Engineer: A phenylalanine sits among methionines and leucines on the helical face of our target, the flagellar basal-body rod protein FlgC, with arginines and lysines nearby. The binder is a 94-residue minibinder.

The target sequence is: MDLFTAMDISASGLRAQRTMMNVISSNIANGRTTRTEDGGPYQRRDVILRERSFEEHLSSVDVEAITTDPTPGERIYDPGNPDADDQGYVTMPNVNLMEEMVNMMNATRAFEANTIAVKSQKDMALKALQIGR

The starting design is: DPNREAIDAAIAKLRGLIEESRAKRDAALGRLSDDSPMRAHVEEHFEIVEEVFQALIRTLEDFREEGVDFRPRAPEFDGTNWGAYLDVFDDDHD

Structure prediction before any mutation:
């Protein structure tokens, strides 16, 4: 494995971290978005993580999928809201800020776990260069 | 307000890490020839690292605005292990 390949593997893990944070940011930013292009309230996006074994005793966290949470949001009486129904109720997004804080902390743990893989790949690449090449 | 102070301390720490990240990127690029294929990898690495730190700041700012209590989590949010991302390219030249 050359140094170039080791760097590409590390960059892929970092892109996964960016994806997790973008999903969290999107959920928080749309926590009060009562109408999307689909005509209904924003639905929380959920990040599905997968542990990926890199070596026998080394693993990292990667994004397996991004899904939409179908749980209905709260109906709130808000007749002044342009998205209110005939009864004056608005269905709010199913975003919970305390859950998004937990998601942020999980993303930081995944970020830390990826540093181990980054360091391991760097060390292996440096040893390959030292073998007389 | 103790909660806002805890959040502001975390944000200040992240801003410091962003400044260090930019300095490390510049130093790493400065050690490479103009046509090195490593330049693109160095640039992408630090771009993503900074984007992650900026997203964390924005998220903390949102929690501050909404009054979400960060204090139970603040001890775990110290960033000590994140320096490995900043130092990835240091050992090649020292």
């Amino acid at each position: 494995m050359d140094l170039f390949t080791a760097m590409d593997i590390s960059a892929s893990g970092l892109r996964a971290q960016r994806t997790m944070m973008n999903v969290i940011s999107s959920n928080i930013a749309n926590g009060r978005t009562t109408r999307t292009e689909d005509g209904g309230p924003y639905q929380r996006r959920d990040v599905i993580l997968r542990e990926r074994s890199f070596e026998e005793h080394l693993s990292s966290v990667d994004v397996e999928a991004i899904t939409t949470d179908p749980t209905p949001g709260e109906r709130i009486y808000d007749p002044g809201n342009p998205d209110a129904d005939d009864q004056g109720y608005v269905t709010m997004p199913n975003v919970n800020l305390m859950e998004e804080m937990v998601n942020m902390m999980n993303a930081t743990r995944a970020f830390e776990a990826n540093t181990i893989a980054v360091k391991s790949q760097k060390d292996m690449a440096l040893k390959a260069l030292q073998i007389g090449r | 307000d103790p909660n806002r102070e805890a959040i502001d301390a975390a944000i200040a720490k992240l801003r410091g890490l962003i400044e260090e990240s930019r300095a490390k990127r510049d130093a790493a690029l400065g050690r490479l020839s103009d046509d090195s294929p490593m330049r693109a990898h160095v640039e992408e690495h630090f771009e993503i690292v900074e984007e992650v730190f900026q997203a964390l700041i924005r998220t903390l700012e949102d929690f501050r605005e909404e009054g979400v209590d960060f204090r139970p989590r603040a001890p775990e949010f110290d960033g000590t292990n994140w320096g490995a991302y900043l130092d990835v390219f240091d050992d090649d030249h020292d």

How do the two meet?

Analyst: Every structure and binding effect here comes from computation, not measurement. That phenylalanine is target F111. The binder's helix 2 runs from target F4 and M7, past R18, M21 and F111, to I28 and R32. Helix 3 lies against target M101 and M105, while helix 4 and the following loop cover the target from T108 to K122.

Engineer: Is the binder mutation E44I, in helix 2, a gain or a loss for binding?

Analyst: A large predicted loss. Binder E44 forms a salt bridge with target R15, and with isoleucine there the binder has no reliable placement. A hydrocarbon side chain cannot pair with arginine's charge, which may be the cause.

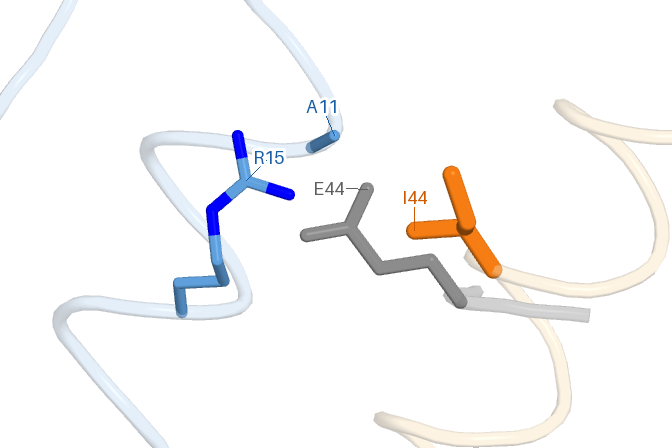
E44I beside target A11 and R15, with the old side chain gray, the new one orange and target residues blue. In every panel, a dashed line is a polar contact in that particular model; some don't hold up in repeat predictions, and the text doesn't count them.

Engineer: Would W82V, in helix 4, outcompete the starting design for the target?

Analyst: No, it is predicted to lose badly. Binder W82 rests against target T108 and F111, whereas the mutant's bound position is uncertain. Valine is probably too small to fill the space the indole ring occupies.

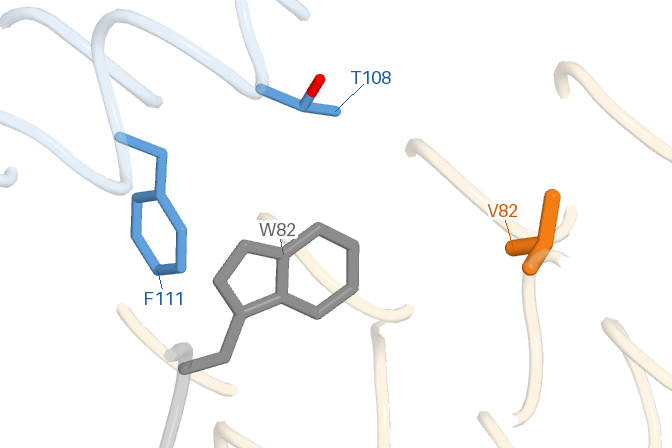
W82V overlaid on the earlier design's pose, with target T108 and F111.

Engineer: Is V88S, in the loop after helix 4, expected to increase affinity?

Analyst: No, a steep decrease from the start is expected. Binder V88 lies against target V118 and K122, and the serine mutant yields no convincing complex. Valine and the carbon stem of lysine offer a greasy surface, which a small hydroxyl side chain likely covers poorly.

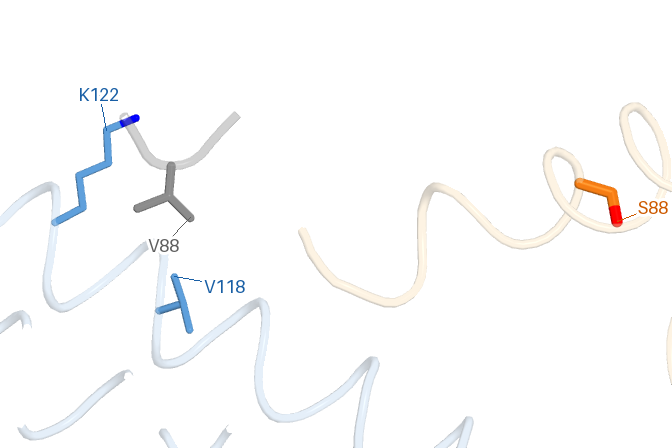
V88S overlaid on the earlier design's pose, with target V118 and K122.

Engineer: Does E51W, in helix 2, help or hurt binding?

Analyst: It is predicted to hurt greatly, so the starting design stays. Binder E51 lies along target R18 and pairs with its charge. Tryptophan removes the charge and adds bulk, and either could explain why this mutant finds no dependable fit.

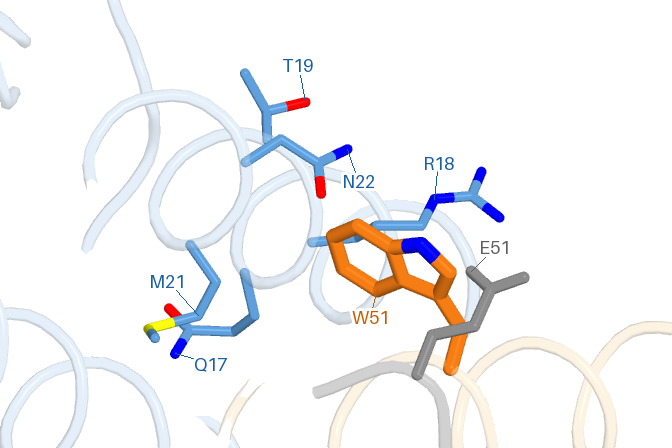
E51W overlaid on the earlier design's pose, near target R18, M21 and N22.

Engineer: Would A55I, one turn further along, outcompete the start?

Analyst: Yes, by a wide predicted margin, and it is carried forward in the best design so far. Binder A55 touches only target M21, while isoleucine reaches N22 too, plausibly filling space that alanine leaves empty. The surroundings also adjust: binder I48 and V49 now meet target F111 as binder F53 leaves it, and binder H45 and F63 let go of target L14 and M104, respectively.

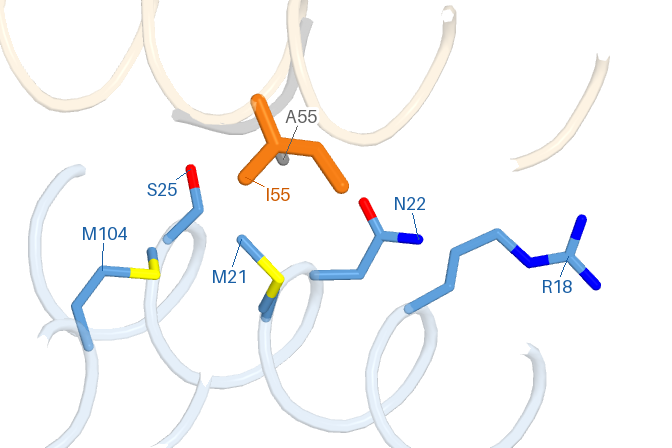
A55I among target R18, M21, N22, S25 and M104.

Engineer: With I55 in place, is E51D expected to raise affinity?

Analyst: No real change is expected, so E51 stays. Aspartate loses a hydrogen bond that glutamate makes to target N22 in this design, but keeps the packing and salt bridge with target R18. Together with the tryptophan result, this suggests that an acid of either length suits the spot.

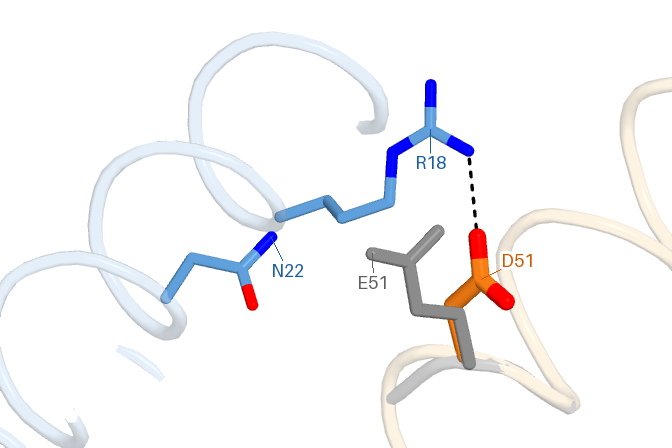
E51D with target R18 and N22.

Engineer: Is I48Y, also in helix 2, a gain or a loss?

Analyst: A heavy loss, by prediction. Binder I48 nestles among target L14, R18 and F111, and with tyrosine the binding arrangement becomes unclear. The long ring and its hydroxyl probably fit badly in a space that suits a compact aliphatic group.

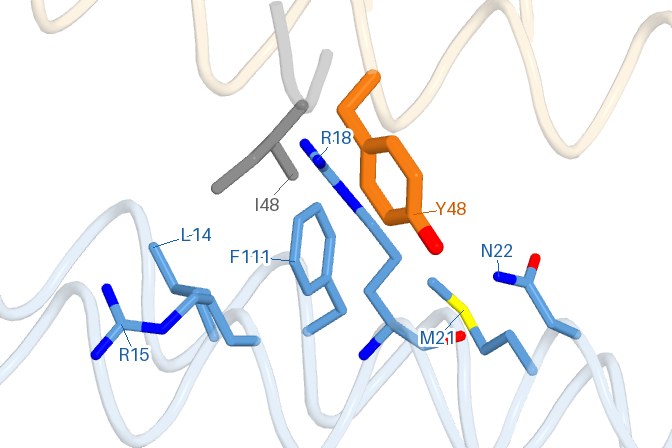
I48Y near target L14, R18, M21 and F111.

Engineer: Would E44D outcompete the best design so far?

Analyst: No, it is predicted to lose. Binder E44 bridges to target R15, despite sitting near the like charge of target D8, while aspartate holds no lasting contact. Isoleucine lacks the charge and aspartate apparently lacks the reach, so this position seems to need both.

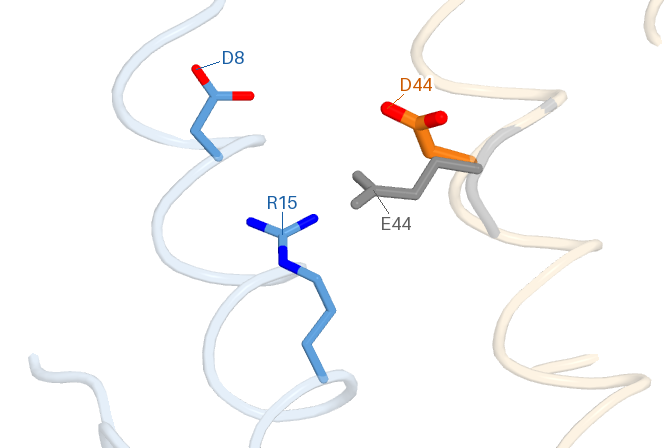
E44D with target D8 and R15.

Engineer: Should V52R, in the middle of helix 2, increase affinity?

Analyst: No, a large decrease is expected. Binder V52 sits against target M21 and F111, and the mutant cannot be placed with any certainty. Arginine would likely force a long, charged group into that hydrophobic patch, close to the positive target R18.

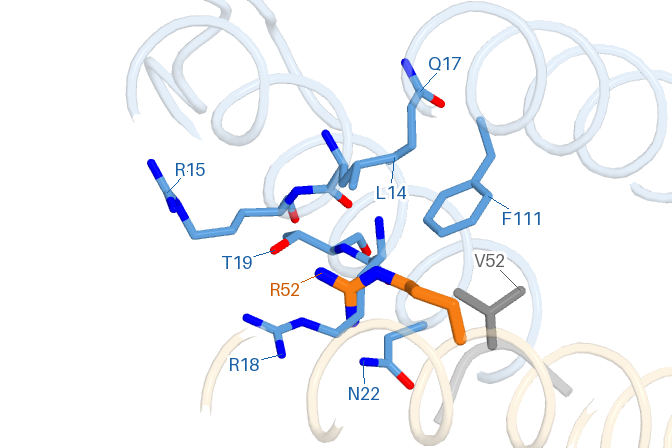
V52R overlaid on the earlier design's pose, near target L14, R18 and F111.

Engineer: What about R73F, in helix 3: gain or loss?

Analyst: A predicted gain, and F73 joins I55 in the best design so far. In the A55I design, binder R73 has no stable hold on the target, whereas phenylalanine lies against target M98, M101 and V102. Flexible methionines accommodate aromatic rings well, which probably explains it. Other contacts shift too: binder M38 picks up target L126, for instance, and binder F77 leaves target M105.

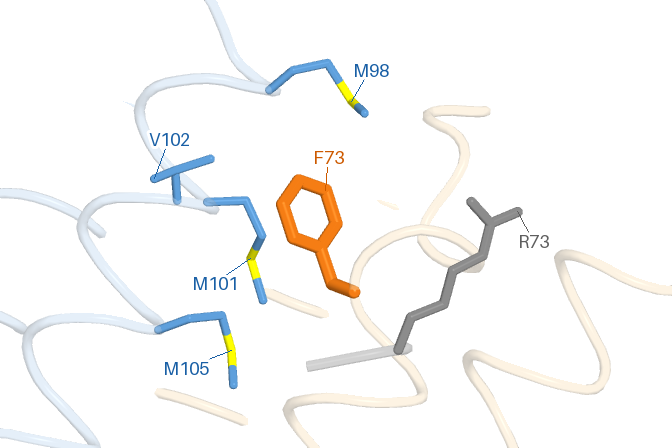
R73F with the old binder overlaid on the new pose, beside target M98, M101, V102 and M105.

Engineer: Would V52T outcompete that design?

Analyst: Plausibly not; they are modelled as evenly matched, and V52 stays. Threonine has valine's branched shape and touches the same target residues, R18, M21 and F111. The position seems to tolerate a hydroxyl on a compact side chain, though not arginine's length and charge.

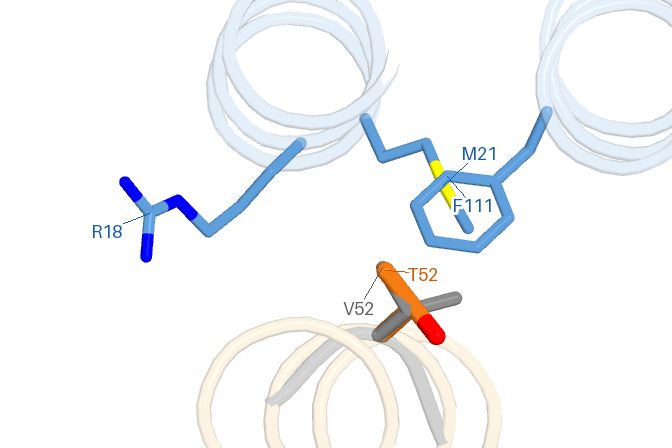
V52T with target R18, M21 and F111.

Engineer: Is E76P, in helix 3, expected to increase affinity?

Analyst: No, a sharp decrease is expected. Binder E76 leans on target M105 and forms a salt bridge with R109, and proline keeps only the M105 contact. Binder F70 also loses target M101, and binder A84 loses its backbone hydrogen bond to target T115. The cause could be the missing charge or a distorted helix, since proline lacks the amide hydrogen that helices use.

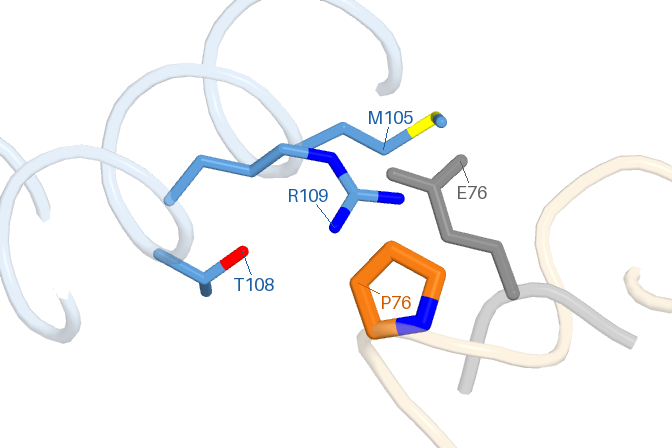
E76P with the old binder overlaid on the new pose, beside target M105, T108 and R109.

Engineer: Is E66Y, at the end of helix 2, a gain or a loss?

Analyst: Seemingly neither; the prediction is a wash, and E66 stays. Its salt bridge with target R32 gives way to packing against target R32 and L97, a hydrogen bond to the backbone of target A29, and another from its own backbone to R32. The new contacts may simply offset the lost charge pair.

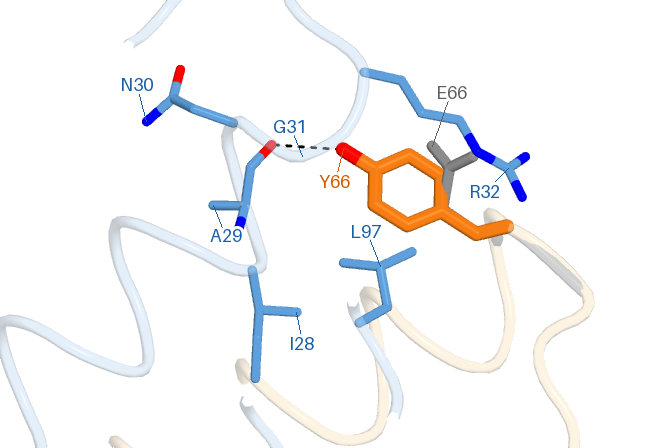
E66Y near target A29, R32 and L97.

Engineer: Would F63K, a turn earlier, beat the best design so far?

Analyst: No, it is predicted to fall behind. Binder F63 contacts target I28, L97 and M101. Lysine keeps I28 and L97 and hydrogen-bonds to the I28 backbone, but gives up M101, and the bridge from binder E66 to target R32 goes too. A ring likely suits this hydrophobic corner better than a positive charge does.

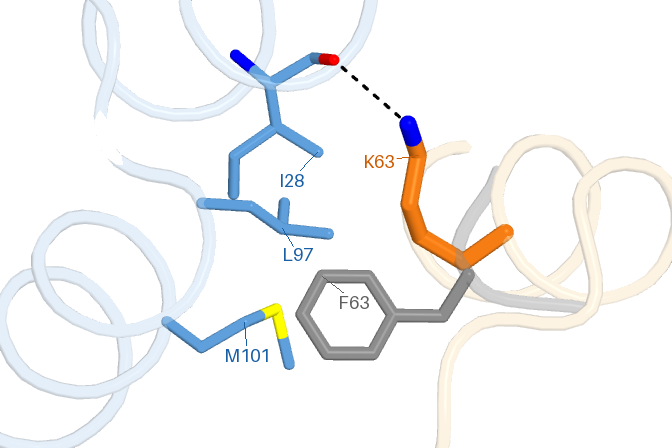
F63K with target I28, L97 and M101.

Engineer: Is higher affinity expected from E76Q?

Analyst: No, about the same affinity is expected, and E76 stays. Glutamine loses the salt bridge with target R109, but still touches target M105 and hydrogen-bonds to its backbone. The charge therefore looks dispensable, which points to the backbone as proline's likelier problem.

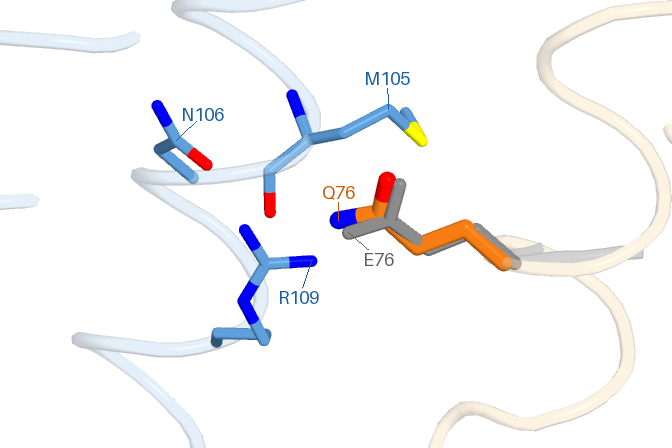
E76Q with target M105, N106 and R109.

Engineer: Does Y85F, in helix 4, help or hurt?

Analyst: Neither, as predicted, so Y85 stays. Removing the hydroxyl costs a hydrogen bond to the backbone of target T108, while the ring still lies against target F111 and E112. That hydrogen bond apparently adds little on balance.

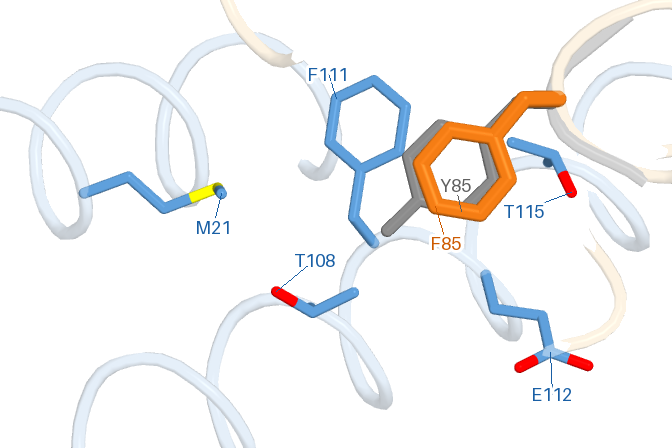
Y85F near target T108, F111 and E112.

Engineer: Would F73M outcompete the best design so far?

Analyst: No, it is modelled as the weaker binder. Binder F73 covers target M98, M101 and V102, whereas methionine touches M101 and M105. The whole binder shifts, and its distant P37 and M38 lose contacts with target F4, K122 and L126. A rigid, flat ring may seat the binder better than a flexible chain, even a hydrophobic one.

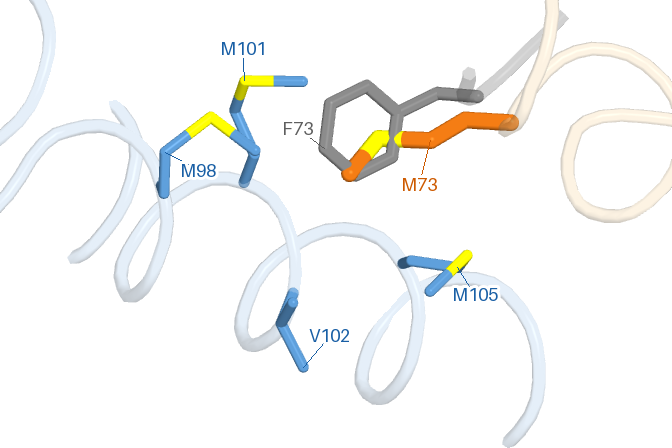
F73M with target M98, M101, V102 and M105.

Engineer: Is D62L, in helix 2, expected to increase affinity?

Analyst: No appreciable change is expected, and D62 stays. Aspartate touches target A29, and leucine adds target I28. The contacts do not explain why the extra packing brings no benefit.

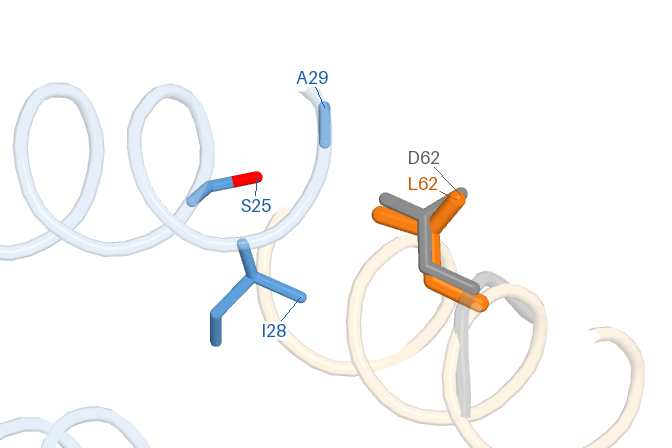
D62L with target S25, I28 and A29.

Engineer: Is N81D, in the loop before helix 4, a gain or a loss?

Analyst: A predicted tie, so N81 stays. Asparagine only grazes target E112, and aspartate puts a like charge beside it. Water may screen the repulsion at such a peripheral position.

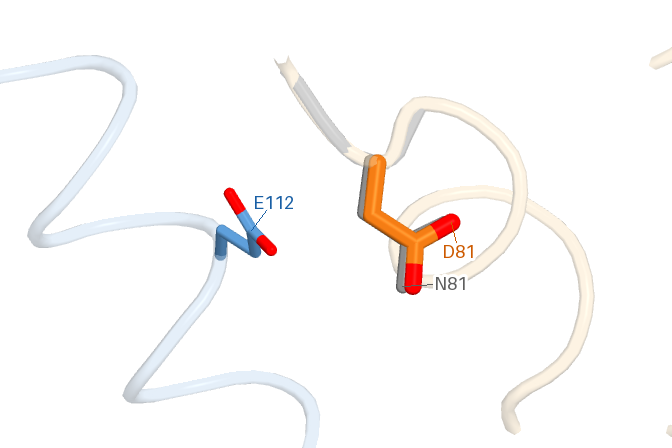
N81D with target E112.

Engineer: Which design comes out best overall?

Analyst: The one carrying A55I and R73F. It is predicted to bind far better than the start, with a confidently modelled interface.

Its sequence is: DPNREAIDAAIAKLRGLIEESRAKRDAALGRLSDDSPMRAHVEEHFEIVEEVFQILIRTLEDFREEGVDFRPFAPEFDGTNWGAYLDVFDDDHD

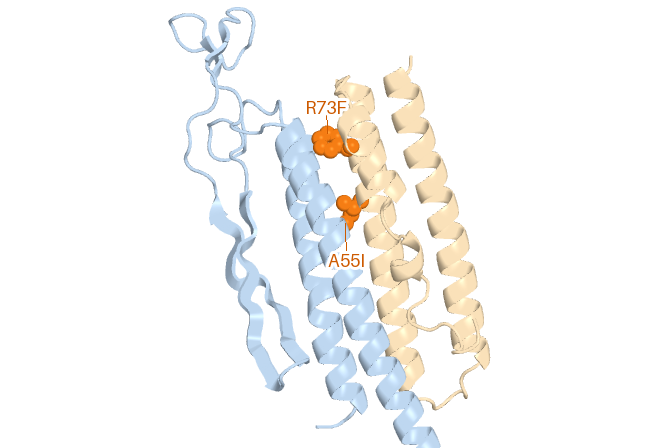
The whole final complex, with the target pale blue, the binder pale orange and the side chains from A55I and R73F as orange spheres.

Engineer: So what does this target want from a binder?

Analyst: The predictions favor closely fitted hydrophobic side chains along its helices. In the binder, that means isoleucine at 55 against target M21, with compact, branched residues at 48 and 52 around target F111. Phenylalanines at binder 63 and 73 suit the patch around target M101. Tryptophan is favored over valine at binder 82, and valine over serine at 88, while either tyrosine or phenylalanine serves at 85.

They also favor acids facing the target's R15 and R18: glutamate at binder 44, where reach seems to matter, and either acid at 51. Binder positions 62, 66 and 81 tolerate the mutations tried, and 76 accepts glutamine. The binder changes to avoid, on these predictions, are bulky rings at 48 or 51, long positive side chains at 52 or 63, flexible replacements for the ring at 73, and proline within the helix at 76.